Designing a nanobody against an SGNH/GDSL hydrolase

The target is an SGNH/GDSL hydrolase family protein from Mycobacteriales.

Target sequence: MNSDCAQAGDDVGHLVAAQLPGVTFTDLACGGTTADLVENTSTALSPATRYVSISTGGNNEDFFMDLLQNCFVTAATCTPQVRQEAEDKLDRLGARLDSTYATVRAAAPNAEIVVLGYLRLLPDRAAGCIVDVTLGQDVVDFGNHIQHRLNDEVARAAERAGFTMVNRWQDGTNSVCAPDGQRHVSITGLGPGDEALPYHPTITGRRYAAGLIVDAFLNP

Starting nanobody, numbered sequentially along the chain: DVQLVESGGGLVQAGGSLGLSCAASGTTSIILYMGWYRQAPGKQREMVATSNFLGITVYADSAKGRFTISRDNAKNTVYLQMNSLKPEDTAVYYCNYLMLRRGRGYRKYWGQGTQVTVSS

All structures and binding outcomes here come from computation rather than experiment.

In the binder's CDR2, F53 rests against target V73. What does F53P do?

Prediction: The variant comes out behind the starting design, which remains the parent. No reliable binding pose emerges, so contacts cannot explain the setback.

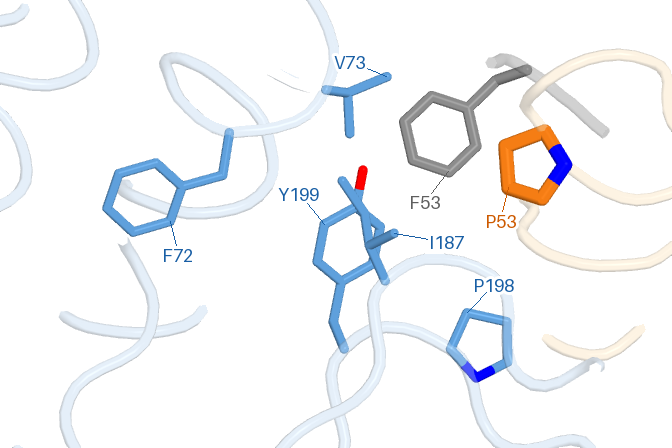
F53P, with the old side chain gray, the new one orange, and target residues including V73, I187 and Y199 blue. Here and below, any dashes link polar atoms that lie close in one sampled model; only those that persist from model to model count as bonds in the text.

In CDR1, I30 touches target Q69 and V73, and Y33 touches target L190. What if both change along with F53, giving I30L/Y33R/F53P?

Prediction: This combination comes out ahead and becomes the parent. R33 keeps the contact with target L190, forms a salt bridge with E195 and hydrogen-bonds to the backbone of T188 and A196. L30 adds target L68, while P53 lies against target V73. Arginine's polar bonds plausibly help, though its share is not isolated. Proline, unfavorable alone, is acceptable in this company.

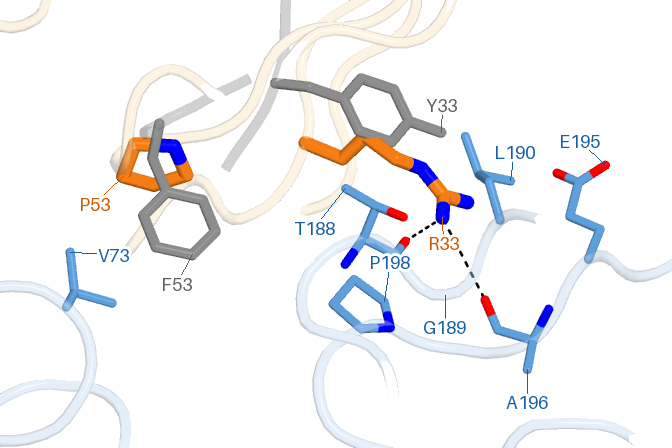
Y33R and F53P with target V73, T188, L190, E195 and A196.

Binder L30 meets target L68, Q69 and V73, and I56 in CDR2 meets target I130, I187 and T188. Y106 in CDR3 touches target L197, P198 and H200, hydrogen-bonding to the P198 backbone. How does L30Y/I56L/Y106T fare?

Prediction: It falls far behind the parent, with no dependable pose. Reshaping three packing residues together may spoil the fit.

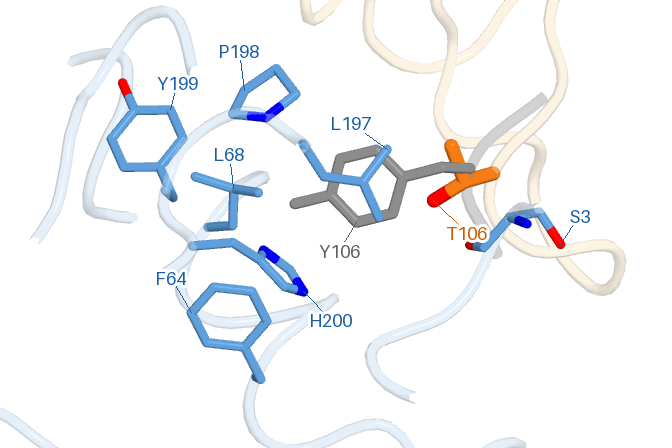
Y106T laid onto the parent's pose, near target L197, P198 and H200.

V58 in CDR2 touches target L190. In CDR3, R102 forms salt bridges with target D62 and D66, and G105 grazes target S3, D4 and M65. What follows from V58A/R102Q/G105I?

Prediction: The parent stays far ahead, and the variant cannot be placed with confidence. Neutral glutamine cannot form salt bridges, a plausible cost, although the other mutations may contribute.

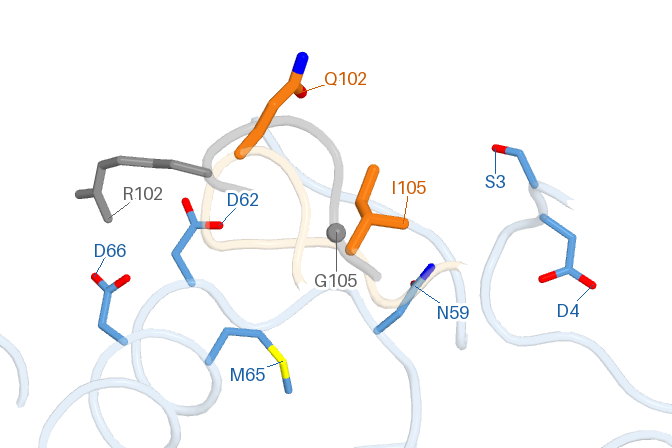
R102Q and G105I with target S3, D4, D62, M65 and D66.

L98 in CDR3 sits against target L197 and P198. What is the effect of shortening it with L98V?

Prediction: The variant comes out ahead and is carried forward. V98 retains only target P198, while binder L100 and Y106 lose packing with target L68 and P198, respectively. The contacts do not explain the gain.

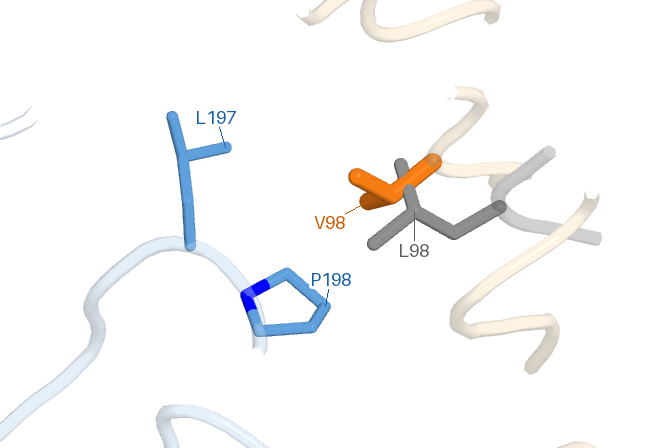
L98V beside target L197 and P198.

Binder R33 now bonds with target T188, A196 and E195 and lies against L190 and P198. Where does R33H land?

Prediction: Far behind the parent. H33 only brushes target T188, L190 and P198, and binder framework residue Y37 loses its packing with target E195. Histidine, shorter and mostly neutral, probably cannot reproduce arginine's bonding network.

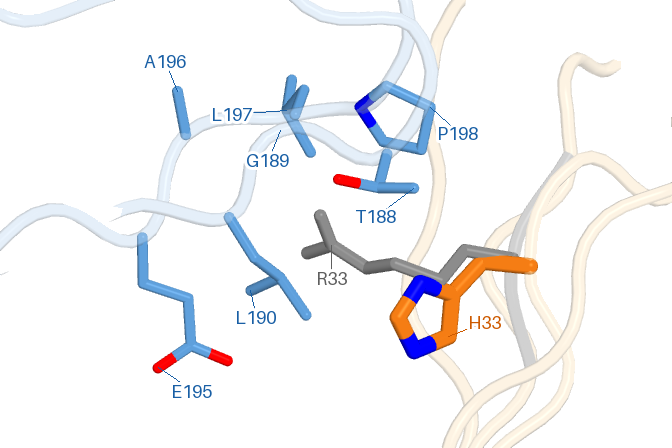
R33H with target T188, L190, E195, A196 and P198.

L32 in CDR1 nestles against target P198 and Y199. How does L32Y compare?

Prediction: It comes out far behind, without a trustworthy pose. The tyrosine ring may be too bulky for the space leucine occupies.

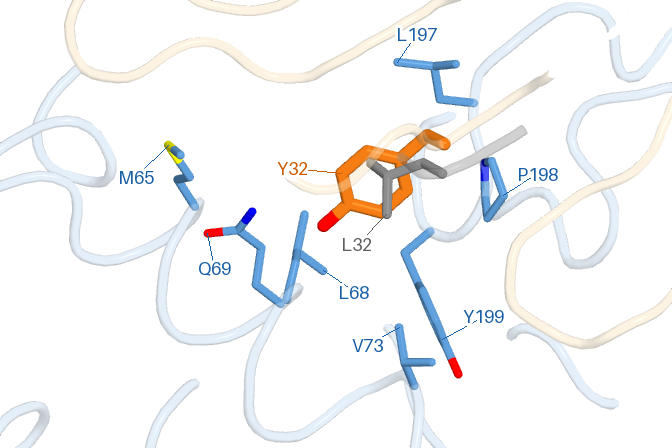
L32Y among target L68, V73, P198 and Y199.

Binder L30 touches target L68 and Q69, R33 bonds with target T188, A196 and E195, and G105 skims target G31. What happens with L30F/R33I/G105N?

Prediction: The variant trails far behind and finds no convincing pose. Isoleucine cannot make arginine's side-chain bonds, so R33I is a reasonable suspect given R33H, but it is not tested alone.

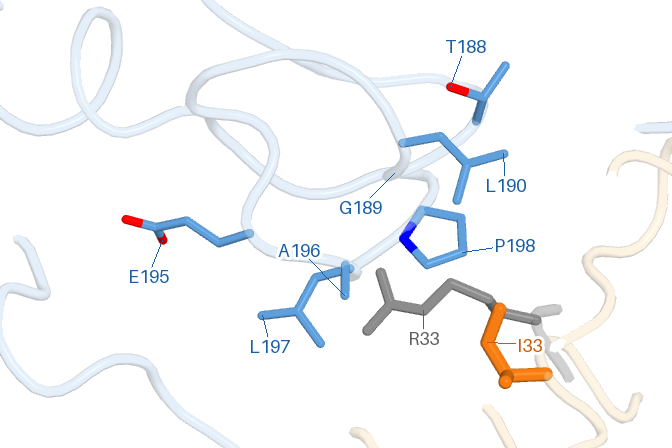
R33I with target T188, L190, E195 and A196.

Binder L32 contacts target P198 and Y199, L54 in CDR2 contacts target V73, T134 and I187, and G103 in CDR3 grazes target T33 and D62. What about L32F/L54Y/G103K?

Prediction: This set ends up far behind, its placement uncertain. All three side chains grow, so crowding is possible, and the ring at position 32 echoes L32Y.

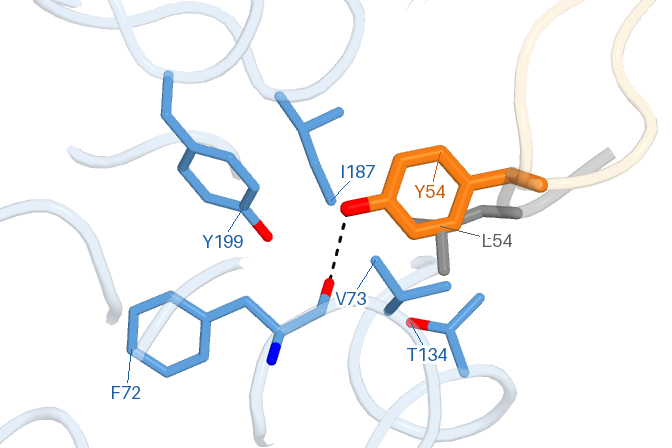
L54Y with target F72, V73, T134 and I187.

What does L32S do, putting a small polar residue where the binder's leucine meets target P198 and Y199?

Prediction: Serine leaves the design far behind, with no reliable pose. Since both smaller and larger replacements fare badly, this site probably prefers a hydrophobic side chain of about leucine's size.

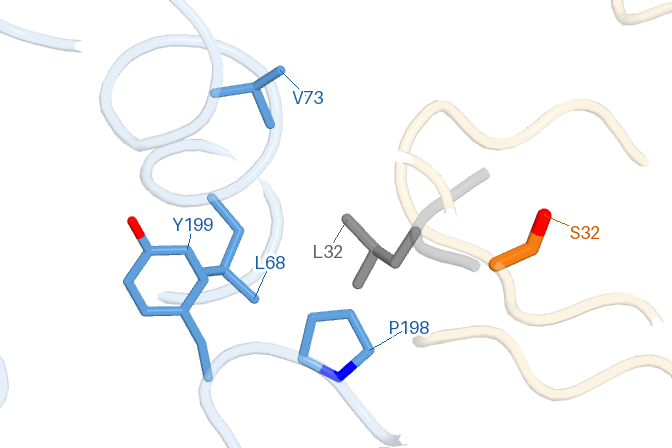
L32S near target L68, V73, P198 and Y199.

Binder Y106 touches target L197 and H200 and hydrogen-bonds to the P198 backbone, while K108 in CDR3 leans on target L197. How does Y106E/K108R turn out?

Prediction: It comes out far behind. The pose shifts, with E106 hydrogen-bonding to target H200 and R108 bonding backbone to backbone with target D4. Binder I56 and V58 lose packing with target I187 and T188, respectively. The new bonds apparently do not repay the lost packing.

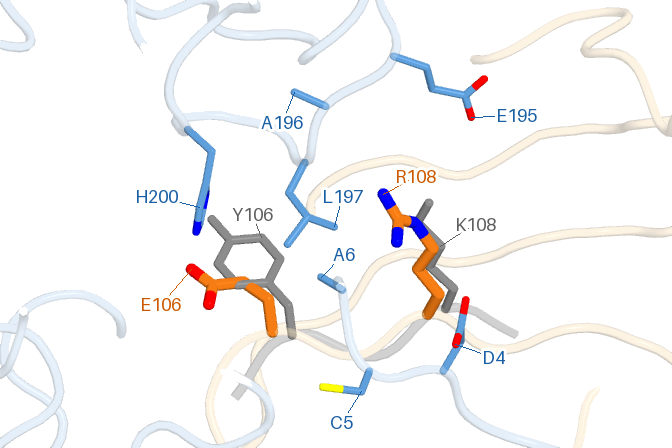
Y106E/K108R with target D4, L197 and H200.

N52 in CDR2 only just reaches target I187 and T188, and L100 in CDR3 rests on target M65. What comes of N52A/L100M?

Prediction: The pair comes out ahead, making a new parent. A52 packs against target T188, and M100 keeps target M65. Binder P53 gains target I187 and Y199, while L54 trades target I187 for I130. Alanine may let CDR2 settle closer, though flexible methionine could also contribute.

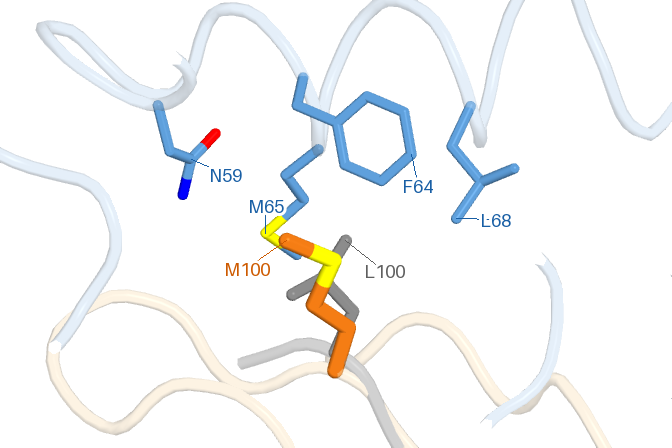
L100M with target N59, F64, M65 and L68.

S29 in CDR1 has no lasting target contact, whereas binder Y106 lies against target L197 and H200. What does S29D/Y106A change?

Prediction: The variant is about level with the parent, which is kept. D29 makes no steady contact, and A106 still touches target L197. Binder L54 and M100 gain target I187 and L68, respectively, and R102 hydrogen-bonds to target Q69, perhaps offsetting the missing ring.

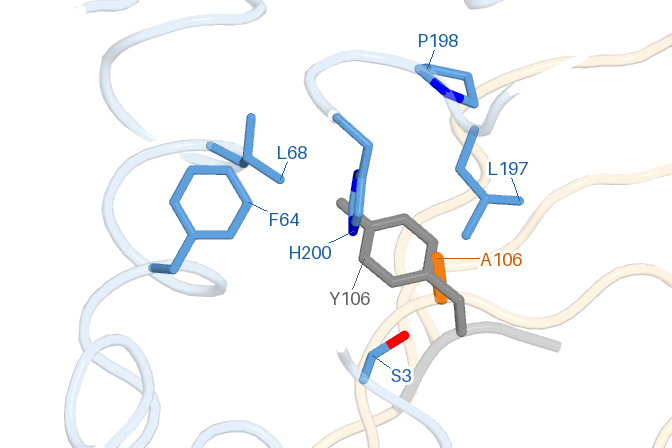
Y106A with target L197, P198 and H200.

T28 in CDR1 makes no consistent contact with the target. How does T28V fare?

Prediction: It comes out roughly even and is not adopted. Valine also stays off the target, which probably explains the tie.

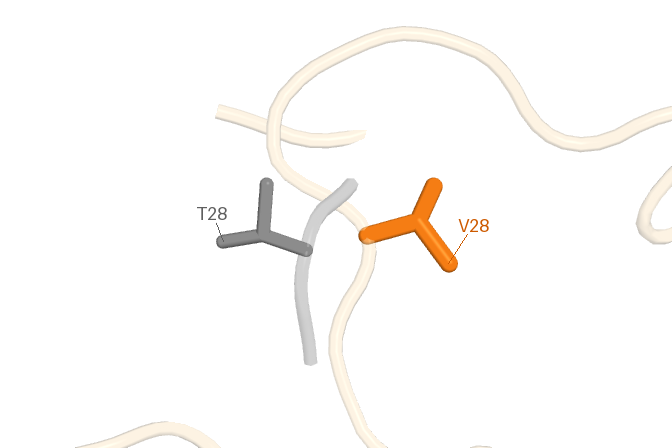
T28V, with no target residue near enough to draw.

T57 in CDR2 and R107 in CDR3 lack steady target contacts, and binder K108 now only brushes target L197. Where does T57L/R107H/K108R stand?

Prediction: About level, so the parent is retained. L57 and H107 remain unengaged, and R108 merely skims target E195, A196 and L197. These positions seem peripheral in this parent.

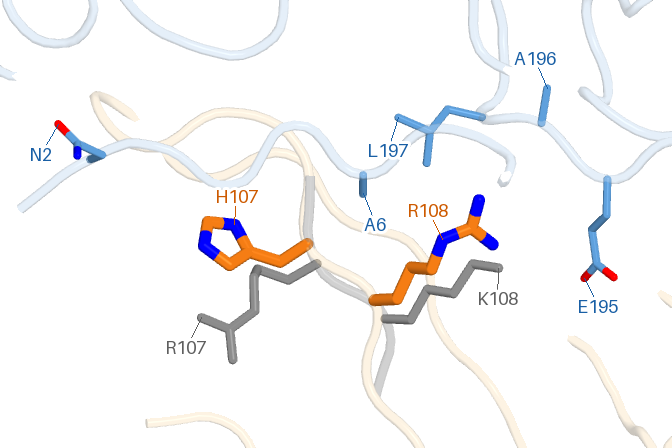
R107H and K108R with target E195, A196 and L197.

Binder V58 touches target L190, while R102 pairs with target D62 and D66 and rests on M65. What is the result of V58E/R102D?

Prediction: The variant drops far behind. E58 trades target L190 for packing and a hydrogen bond with T188, and D102 holds no stable contact. Binder L30 and L54 lose target L68 and I130, respectively. Repulsion between D102 and the target's aspartates is a likely factor, though V58E may share the blame.

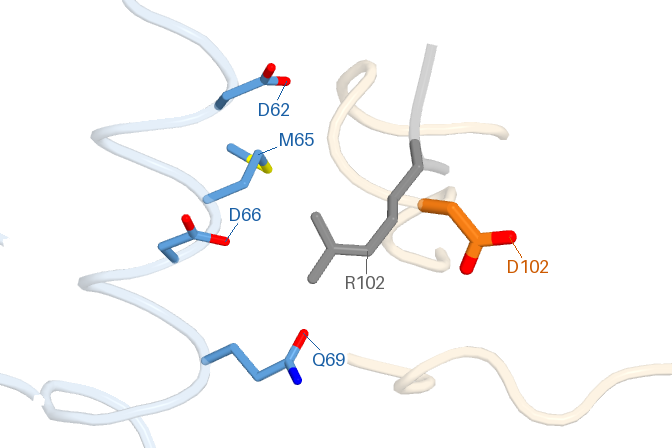
R102D with target D62, M65, D66 and Q69.

Binder L30 meets target L68 and Q69, Y106 meets target L197 and H200, and K108 grazes target L197. How does L30F/Y106E/K108S compare?

Prediction: It comes out about even, and the parent stays. F30 touches target Q69 and V73, E106 keeps both of tyrosine's partners and hydrogen-bonds to target H200, and S108 disengages. Binder L54, V98 and M100 gain packing, perhaps balancing R33's loss of target L190 and the E195 salt bridge. Y106E appeared earlier in a large setback, so its effect seems to depend on the surrounding sequence.

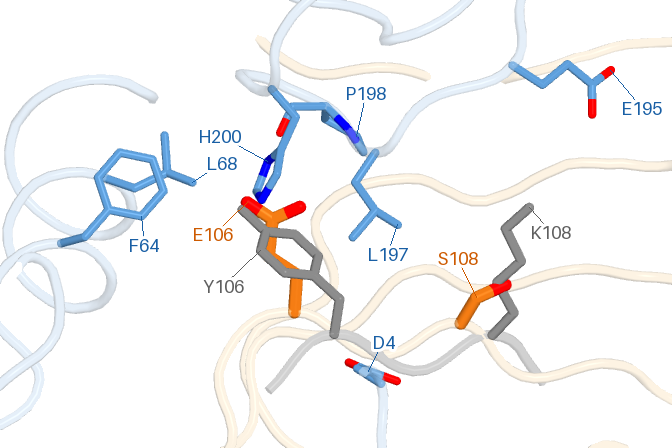
Y106E and K108S with target E195, L197, P198 and H200.

The best design carries I30L/Y33R/N52A/F53P/L98V/L100M and comes out far ahead of the start in the prediction, with a confidently modelled interface.

Final sequence: DVQLVESGGGLVQAGGSLGLSCAASGTTSLILRMGWYRQAPGKQREMVATSAPLGITVYADSAKGRFTISRDNAKNTVYLQMNSLKPEDTAVYYCNYVMMRRGRGYRKYWGQGTQVTVSS

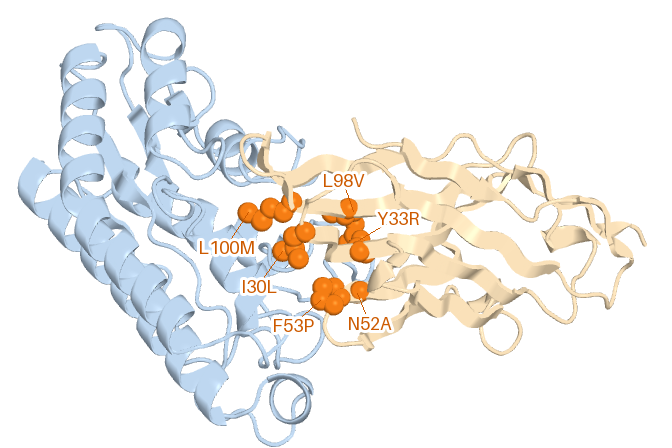
The final complex, with the target pale blue, the binder pale orange and side chains that differ from the start as orange spheres.

Against this target, the predictions favor hydrophobic packing supported by two binder arginines. R33 reaches target E195 and the loop backbone at T188 and A196, while R102 pairs with target D62 and D66. The case for R33 is firmer, because R102 changes only alongside V58, itself a contact for target L190.

For packing, the predictions favor leucine at binder position 32 against target P198, with valine rather than leucine at binder position 98. In CDR2, compact A52 and P53 join aliphatic L54 and I56 to cover target V73, I130, T134, I187, T188 and Y199. Binder L30 and M100 meet the target helix bearing M65, L68 and Q69. Several of these residues are supported only in combination.

Binder positions 28, 29, 57, 107 and 108 appear permissive in the best design, and position 106 tolerates change in some settings. The predictions disfavor aromatic or small polar residues at binder position 32, shorter replacements for R33, and combinations that remove both V58 and the positive charge at 102.